# Mutating a nanobody against a Burkholderiales DUF1488 protein

The surface this nanobody covers combines a helical face, where acidic and hydrophobic side chains sit together, with a neighboring strand and the loop at the N-terminus. It belongs to a DUF1488 domain-containing protein from Burkholderiales, and the sequence shown may be just one domain of it. All structures and effects on binding described here are computed, not measured.

Target sequence: MSNPPFFHDASGSVRFSVMVGGHPVAASIRRETLLYRFHTSENADPLETFGLHVEEIDAAVLRRLACGSPAPVMLREYDLAVAS

Starting nanobody: QVQLQESGGGLVMTGGSLRLSCAVSGRTDDLYAVAWFRQAPGKEREFVSGMNLYYGFTYSADSVKDRFTISRDKTKNTVYLQMNSLKPEDTAVYYCAAKLFSISMRRGDPDEYDYWGQGTQVTVSS

Predicted starting complex, target first:
């Protein structure tokens, strides 16, 4: 079974894991960050938005790890801005 | 190394159905996504449908999303493309492709895929 993401109400974030070298690395992304980056409505389901963009989101975690960020990786809006 | 083998292609009448299979073998632990592409004569290879193997989400091109469904049998390491309501425009060689976990973000770009099958011909006659 893949590592299922879930929405964590207390933090307002989707929590998930990224597999790196056979080891899951914890990560999260706030609902506000998803809304801002992907231009969704305030009523959009954050898990649905996450699912639509998983490849971009996972790649951002990998970039943060490559730059030395410790786990858990908490994504920010500019972690997802890859184009000028 | 990962090997992909497509099967299930053939000749079908307009309105008919086919189910393509992609058997995935070898070192599959690092695979992130599997996708179907197709290439008609004289055209570029185009994305048809894909599945993220890590989370289970699926995606299809707008032109086929009402007619084609991608699914997976984890016990057989096989990905399927159920193709319904086939049209002559669907005639093409269909390729199964797989990619490793990477920092790339383009699911519909053939250059993002590391492993390719040999293709299976689908011909839809009127």
């Amino acid at each position: 079974m893949s590592n299922p993401p879930f929405f964590h109400d207390a933090s307002g974030s989707v929590r998930f894991s990224v597999m790196v070298g056979g080891h899951p690395v914890a990560a999260s992304i706030r609902r506000e960050t998803l809304l801002y980056r992907f231009h969704t409505s305030e009523n959009a389901d954050p898990l649905e938005t996450f699912g639509l963009h998983v490849e971009e989101i996972d790649a951002a975690v990998l970039r943060r790890l490559a730059c030395g960020s410790p786990a858990p990786v908490m994504l920010r809006e500019y972690d997802l801005a890859v184009a000028s | 190394q990962v090997q992909l083998q497509e099967s299930g292609g053939g000749l079908v009448m307009t309105g008919g159905s086919l189910r393509l299979s992609c058997a995935v073998s070898g070192r599959t632990d690092d695979l992130y996504a599997v996708a179907w592409f197709r290439q008609a004569p004289g055209k570029e290879r185009e994305f048809v449908s894909g599945m993220n193997l890590y989370y289970g989400f699926t995606y299809s091109a707008d032109s086929v999303k009402d007619r084609f469904t991608i699914s997976r049998d984890k016990t057989k390491n096989t990905v399927y493309l159920q193709m319904n309501s086939l049209k002559p425009e669907d005639t093409a060689v269909y390729y199964c492709a797989a990619k490793l976990f990477s920092i790339s973000m383009r699911r519909g770009d053939p250059d993002e895929y590391d492993y390719w099958g040999q293709g299976t011909q689908v011909t839809v006659s009127s």

Numbering runs sequentially along each chain and follows no antibody scheme. All mutations are in the nanobody, and each variant is made from, and compared with, the best design so far.

## 1. Y55H

Tyr55, in CDR2, packs against the target's Pro5, Phe50, Val54 and Asp58, and hydrogen bonds to Asp58 and the Ser17 backbone. Histidine here is predicted to improve binding, and the variant becomes the best design so far.

His55 keeps the Asp58 hydrogen bond and rests against Pro5, Phe16 and Val54. The smaller ring may let the loop settle closer, since the binder's Asn52 and Tyr54 gain packing contacts. The gain comes despite losing the salt bridge from the binder's Arg107 to target Glu55.

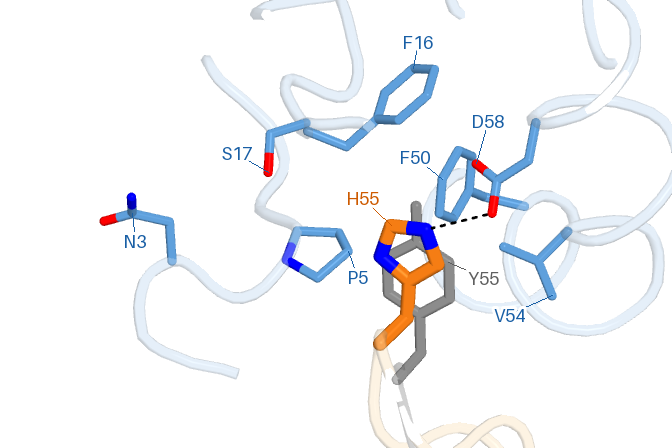
Y55H near Pro5, Phe16, Val54 and Asp58, with the old side chain gray, the new one orange and target residues blue. The close-ups each come from a single predicted structure, whose polar contacts are dashed; some don't hold up in repeat predictions, and the text doesn't count them.

## 2. I103M

In CDR3, Ile103 lies against the target's Leu62, and its backbone hydrogen bonds to Arg63. With methionine, predicted binding is essentially unchanged, so the mutation is not kept.

Met103 still touches Leu62 but loses the hydrogen bond. Either hydrophobic side chain seems adequate for this end of the helix.

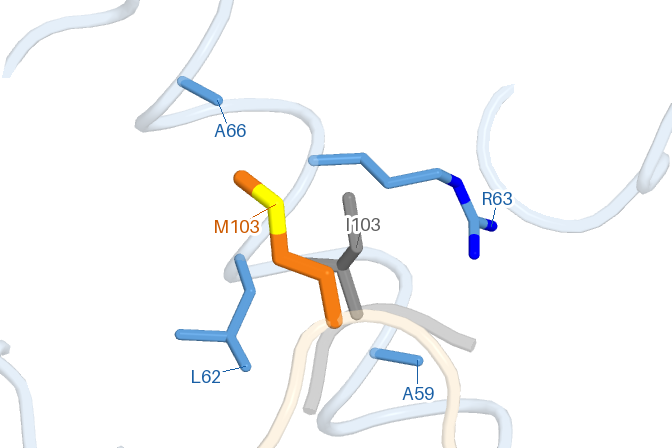
I103M beside the target's Ala59, Leu62 and Arg63.

## 3. F101E

Phe101 of CDR3 covers a hydrophobic patch formed by the target's Val18, Met19 and Leu62. Swapping it for glutamate makes no clear difference to predicted binding, and the best design so far stands.

Glu101 has no lasting contact with the target. Rearrangement elsewhere may compensate: the binder's Arg107 replaces Lys99 as the salt-bridge partner of target Glu55 and also hydrogen bonds to the Gly51 backbone.

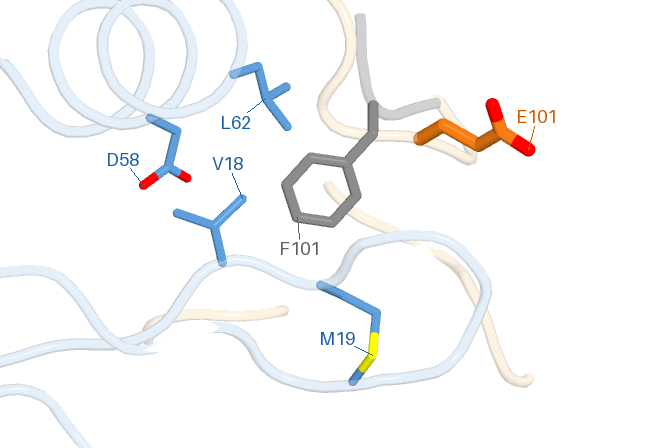
F101E with the target's Val18, Met19 and Leu62.

## 4. F57V

Phe57, in CDR2, sits against the target's Pro5, Leu47, Phe50, Gly51 and Val54. Valine is predicted to impair binding severely and is dropped.

The variant has no reliably modelled position on the target. Glycine leaves room for a flat ring to lie close to the helix, and a short, branched valine probably cannot fill that space.

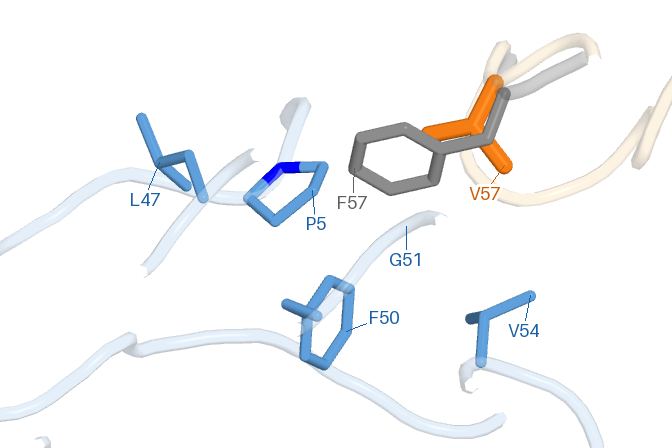
F57V among the target's Pro5, Leu47, Phe50, Gly51 and Val54.

## 5. Y54N and I103M

Tyr54 of CDR2 runs along the target's Ser17, Val18 and Met19, hydrogen bonding to Ser17, while Ile103 contacts Leu62 and Arg63. Together the mutations are predicted to impair binding, and neither is carried forward.

Asn54 hydrogen bonds to the backbone of Ser17 and Met19, Met103 shifts onto Ala59 and Arg63, and the binder's Phe101 loses Met19. Reduced hydrophobic cover may be the cost. Although I103M alone was neutral, the two could interact, so the loss cannot be assigned to Y54N.

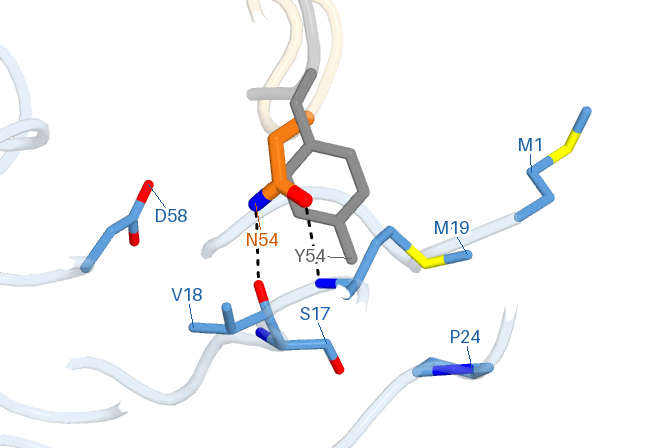
Y54N along the target's Ser17, Val18 and Met19.

## 6. F57G and R106T

This variant removes the Phe57 ring from the target's patch around Phe50 and Gly51, and shortens CDR3's Arg106, which only grazes target Glu55. The pair is predicted to impair binding heavily and is discarded.

No dependable complex emerges. Losing the ring is the likelier cause, given the valine result, but neither mutation is tested alone.

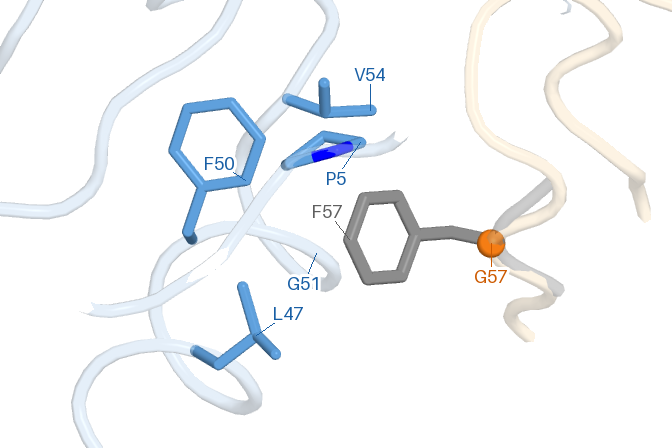
F57G, with the variant laid onto the earlier design's pose, near the target's Pro5, Phe50, Gly51 and Val54.

## 7. R107K

Arg107, in CDR3, hydrogen bonds to the backbone of the target's Leu52, packs against Glu55 and bonds to it through its own backbone. Lysine leaves predicted binding about where it was and is not adopted.

Lys107 retains only the Leu52 hydrogen bond. Another long, positive side chain apparently serves about as well beside this acidic helix.

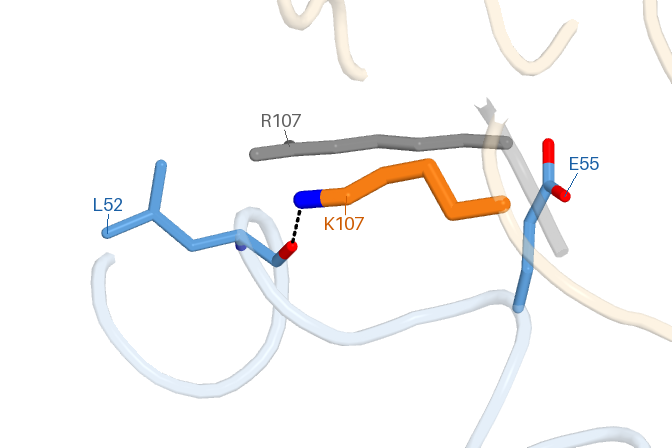
R107K next to the target's Leu52 and Glu55.

## 8. Y32H

From CDR1, Tyr32 packs against the target's Glu55 and Asp58 and hydrogen bonds to Asp58. Histidine is predicted to impair binding sharply, so tyrosine stays.

The variant cannot be placed on the target with confidence. Histidine can also donate a hydrogen bond, but it may be too short to reach Asp58 from here.

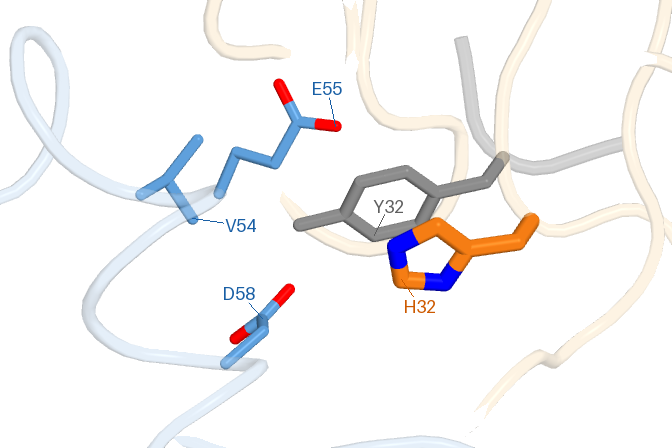
Y32H facing the target's Val54, Glu55 and Asp58.

## 9. Y54N and F101Y

Tyr54 lies along the target strand from Ser17 to Met19, and Phe101 covers Val18, Met19 and Leu62. Changing both is predicted to improve binding greatly, making this the best design so far.

Asn54 hydrogen bonds to the backbone of Ser17 and Met19, and its own backbone bonds to Ser2. Tyr101 keeps the phenylalanine's packing, while the binder's Met105 and Arg107 add contacts with the helix. An amide suits exposed strand backbone, and perhaps pays off when the neighboring patch stays covered. Since Y54N also appeared in a poorer variant and F101Y is never tried alone, the credit belongs to the pair.

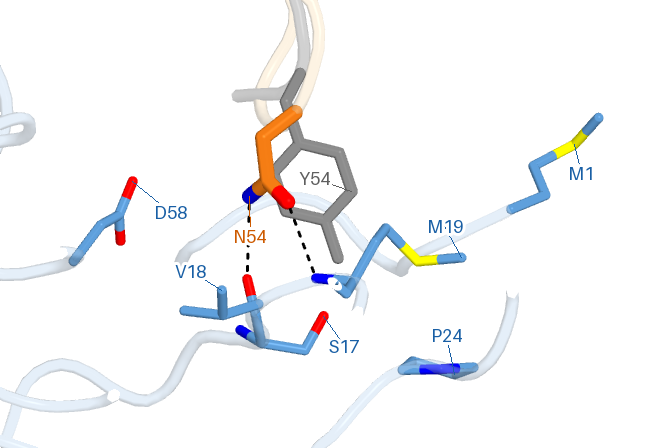
Y54N beside the target's Ser17, Val18 and Met19.

## 10. R106Y

Arg106 makes only glancing contact with the target's Glu55. A tyrosine in its place is predicted to impair binding substantially and is not retained.

Tyr106 packs against target Glu56, but the binder's Arg107 loses its packing and salt bridge with Glu55, which pairs with Lys99 instead. Removing a positive charge near two glutamates may hurt, as may disturbing the loop.

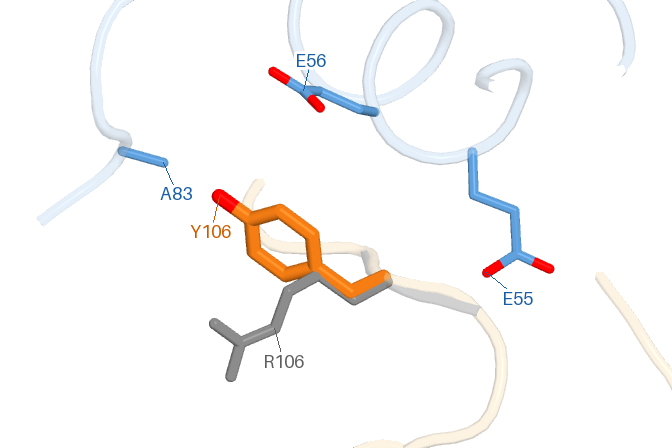
R106Y near the target's Glu55 and Glu56.

## 11. S102R

Ser102, in CDR3, just brushes the target's Ala59 and Leu62. Arginine here is predicted to impair binding, and serine remains.

Arg102 gains no real contact. Target Glu55 again trades the binder's Arg107 for Lys99, and now has the binder's like-charged Glu112 close by. The larger residue may shift CDR3 unfavorably.

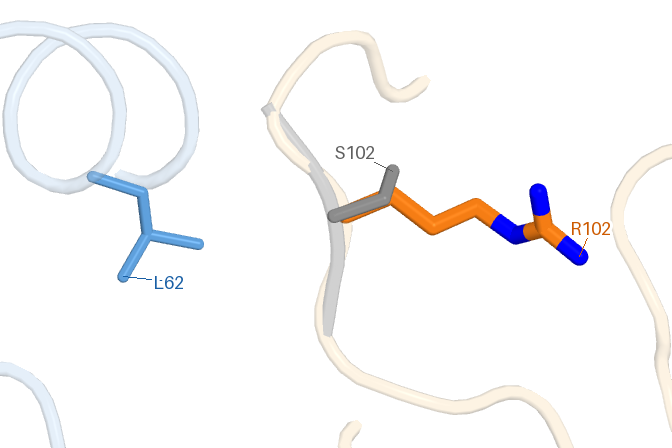
S102R by the target's Leu62.

## 12. F57L and R107L

Phe57 rests on the target's Pro5, Phe50, Gly51 and Val54. Arg107 now hydrogen bonds to the Gly51 backbone, packs against Leu52 and Glu55, and forms a salt bridge with Glu55. Leucine at both positions is predicted to impair binding drastically, and the variant is set aside.

The modelling yields no trustworthy arrangement of the complex. A ring and a charge disappear together, so their effects cannot be separated.

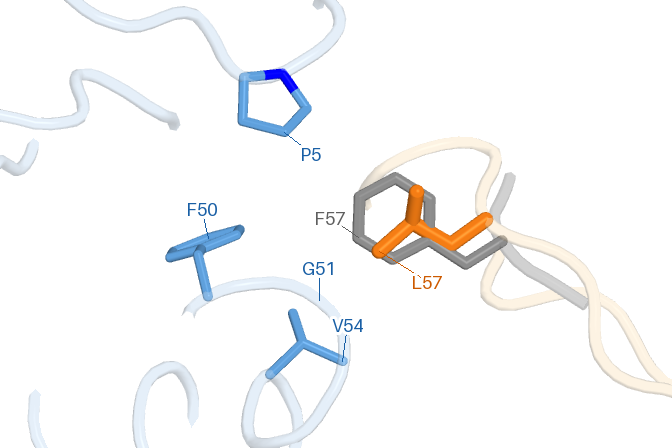
F57L against the target's Pro5, Phe50, Gly51 and Val54.

## 13. F57M

Here methionine alone replaces Phe57 on the target's patch around Phe50 and Gly51. It is predicted to impair binding by a wide margin, so phenylalanine is kept.

Met57 touches the same target residues, which suggests that a flexible chain holds them less well than a rigid ring. The binder's Arg107 also gives up target Glu55 to Lys99, and its Glu112 comes near that same acidic residue.

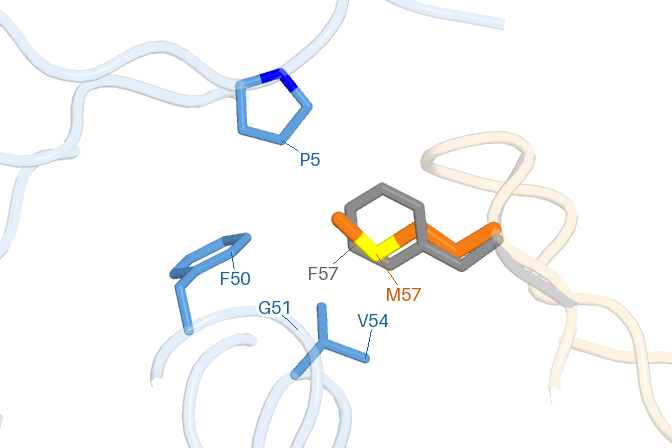
F57M on the target's Pro5, Phe50, Gly51 and Val54.

## 14. N52A

Asn52 of CDR2 is only lightly in touch with the target's Val54 and Asp58. Trimming it to alanine is predicted to impair binding strongly, and the mutation is dropped.

Ala52 still skims Val54, but its neighbors suffer: Asn54 loses its bonds to target Ser2 and Met19, and His55 stops packing on Asp58. New contacts from the binder's Tyr59 and Lys99 do not make up for this. Asn52 probably helps hold CDR2 in shape.

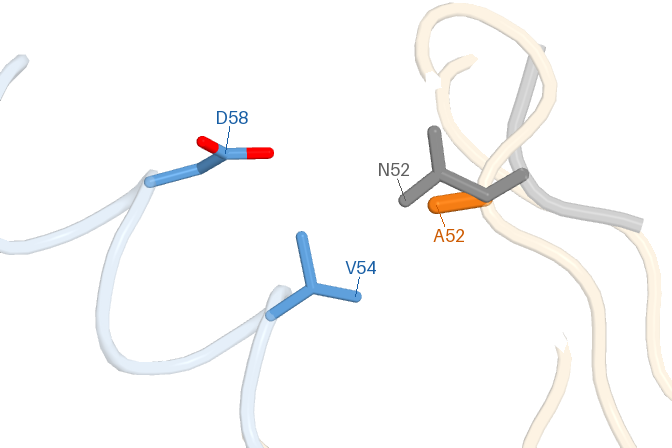
N52A near the target's Val54 and Asp58.

## 15. S102D and S104L

Both CDR3 serines sit at the fringe of the interface, Ser102 near the target's Ala59 and Leu62, and Ser104 near Ala59. The double mutation is predicted to impair binding severely and goes no further.

Asp102 hardly reaches Leu62, Leu104 finds no stable partner, and the binder's Arg107 loses its packing on target Leu52. These small changes do not explain so large a loss. Added negative charge or an altered loop shape could contribute.

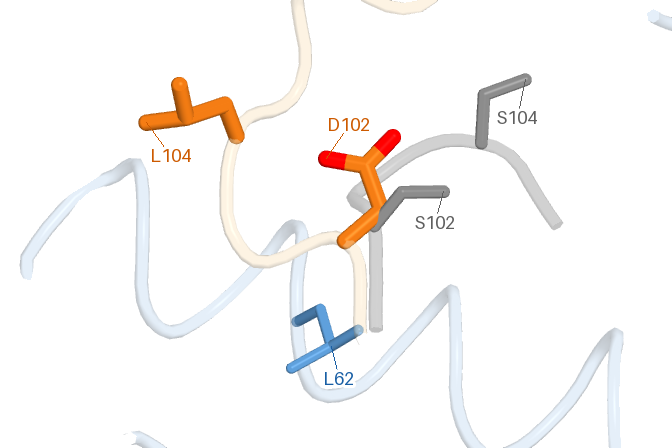
S102D and S104L near the target's Leu62, with the old binder laid onto the new pose.

## 16. F57M and R107A

Methionine again replaces Phe57 over the target's Phe50 and Gly51, while alanine replaces Arg107, which contacts Gly51, Leu52 and Glu55. The combination is predicted to impair binding and is not kept.

Met57 holds the same contacts, Ala107 packs against Glu55 and bonds to it through its backbone, and the binder's Lys99 supplies the salt bridge. The loss is milder than with F57M alone, for reasons the contacts leave unclear, suggesting that Arg107 is dispensable in this background.

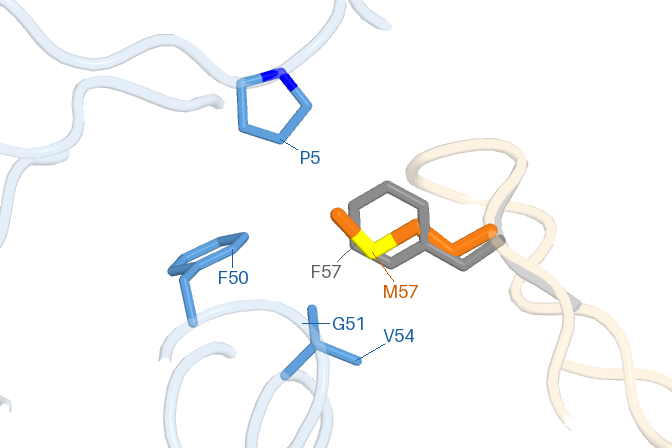
F57M with the target's Pro5, Phe50, Gly51 and Val54.

## 17. Y59R

Tyr59, in CDR2, hydrogen bonds to the target's Glu55. Arginine is predicted to improve binding, and this variant becomes the best design so far.

Arg59 scarcely contacts Glu55, and the binder's Tyr101 loses Met19, so direct contacts do not account for the gain. Longer-range attraction to the acidic helix is a plausible reason.

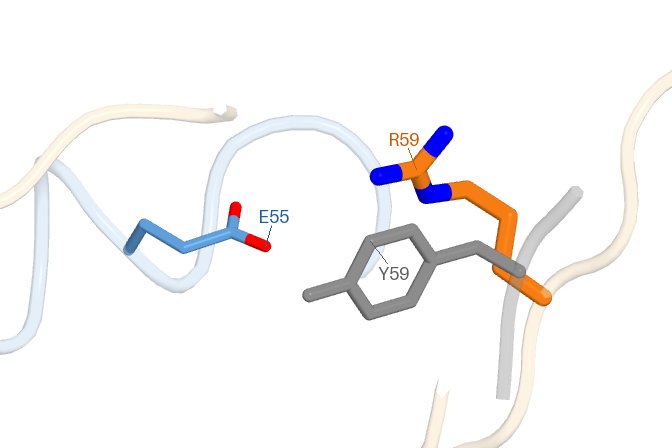
Y59R near the target's Glu55.

## The final design and what the target wants

The best design overall carries Y54N, Y55H, Y59R and F101Y. It is predicted to bind far better than the starting nanobody, with a confidently modelled interface.

Final nanobody: QVQLQESGGGLVMTGGSLRLSCAVSGRTDDLYAVAWFRQAPGKEREFVSGMNLNHGFTRSADSVKDRFTISRDKTKNTVYLQMNSLKPEDTAVYYCAAKLYSISMRRGDPDEYDYWGQGTQVTVSS

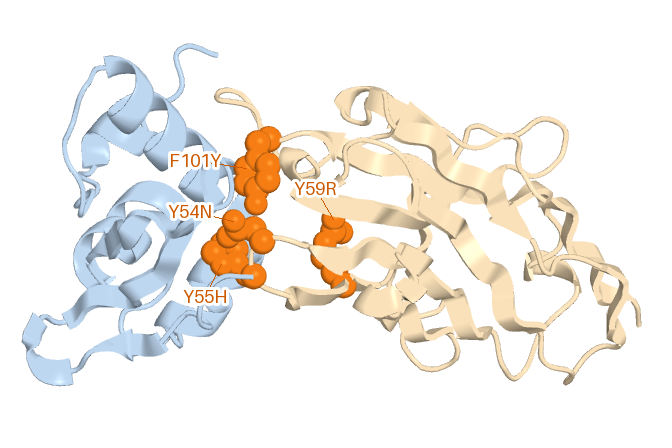
The final complex, with the target pale blue, the binder pale orange and side chains that differ from the start as orange spheres.

The predictions favor a flat aromatic ring at binder position 57, over the target's Pro5, Phe50, Gly51 and Val54; every variant without Phe57 fares worse. At the target's Asp58, they favor hydrogen bonds from tyrosine at binder position 32 and histidine at 55. Along the strand, they favor Asn54 bonding to the target backbone, in combination with Tyr101 covering Val18 and Leu62.

Binder position 103 accepts isoleucine or methionine against target Leu62. Around the target's Glu55, positive side chains are generally favored: arginine at binder positions 59 and 106, and arginine or lysine at 107, although no single salt bridge appears essential.

The predictions argue against shortening Tyr32, adding charge indiscriminately, or treating lightly contacting positions as free to change. The binder's Asn52, Ser102 and Arg106 hardly touch the target, yet each replacement tried there is predicted to impair binding.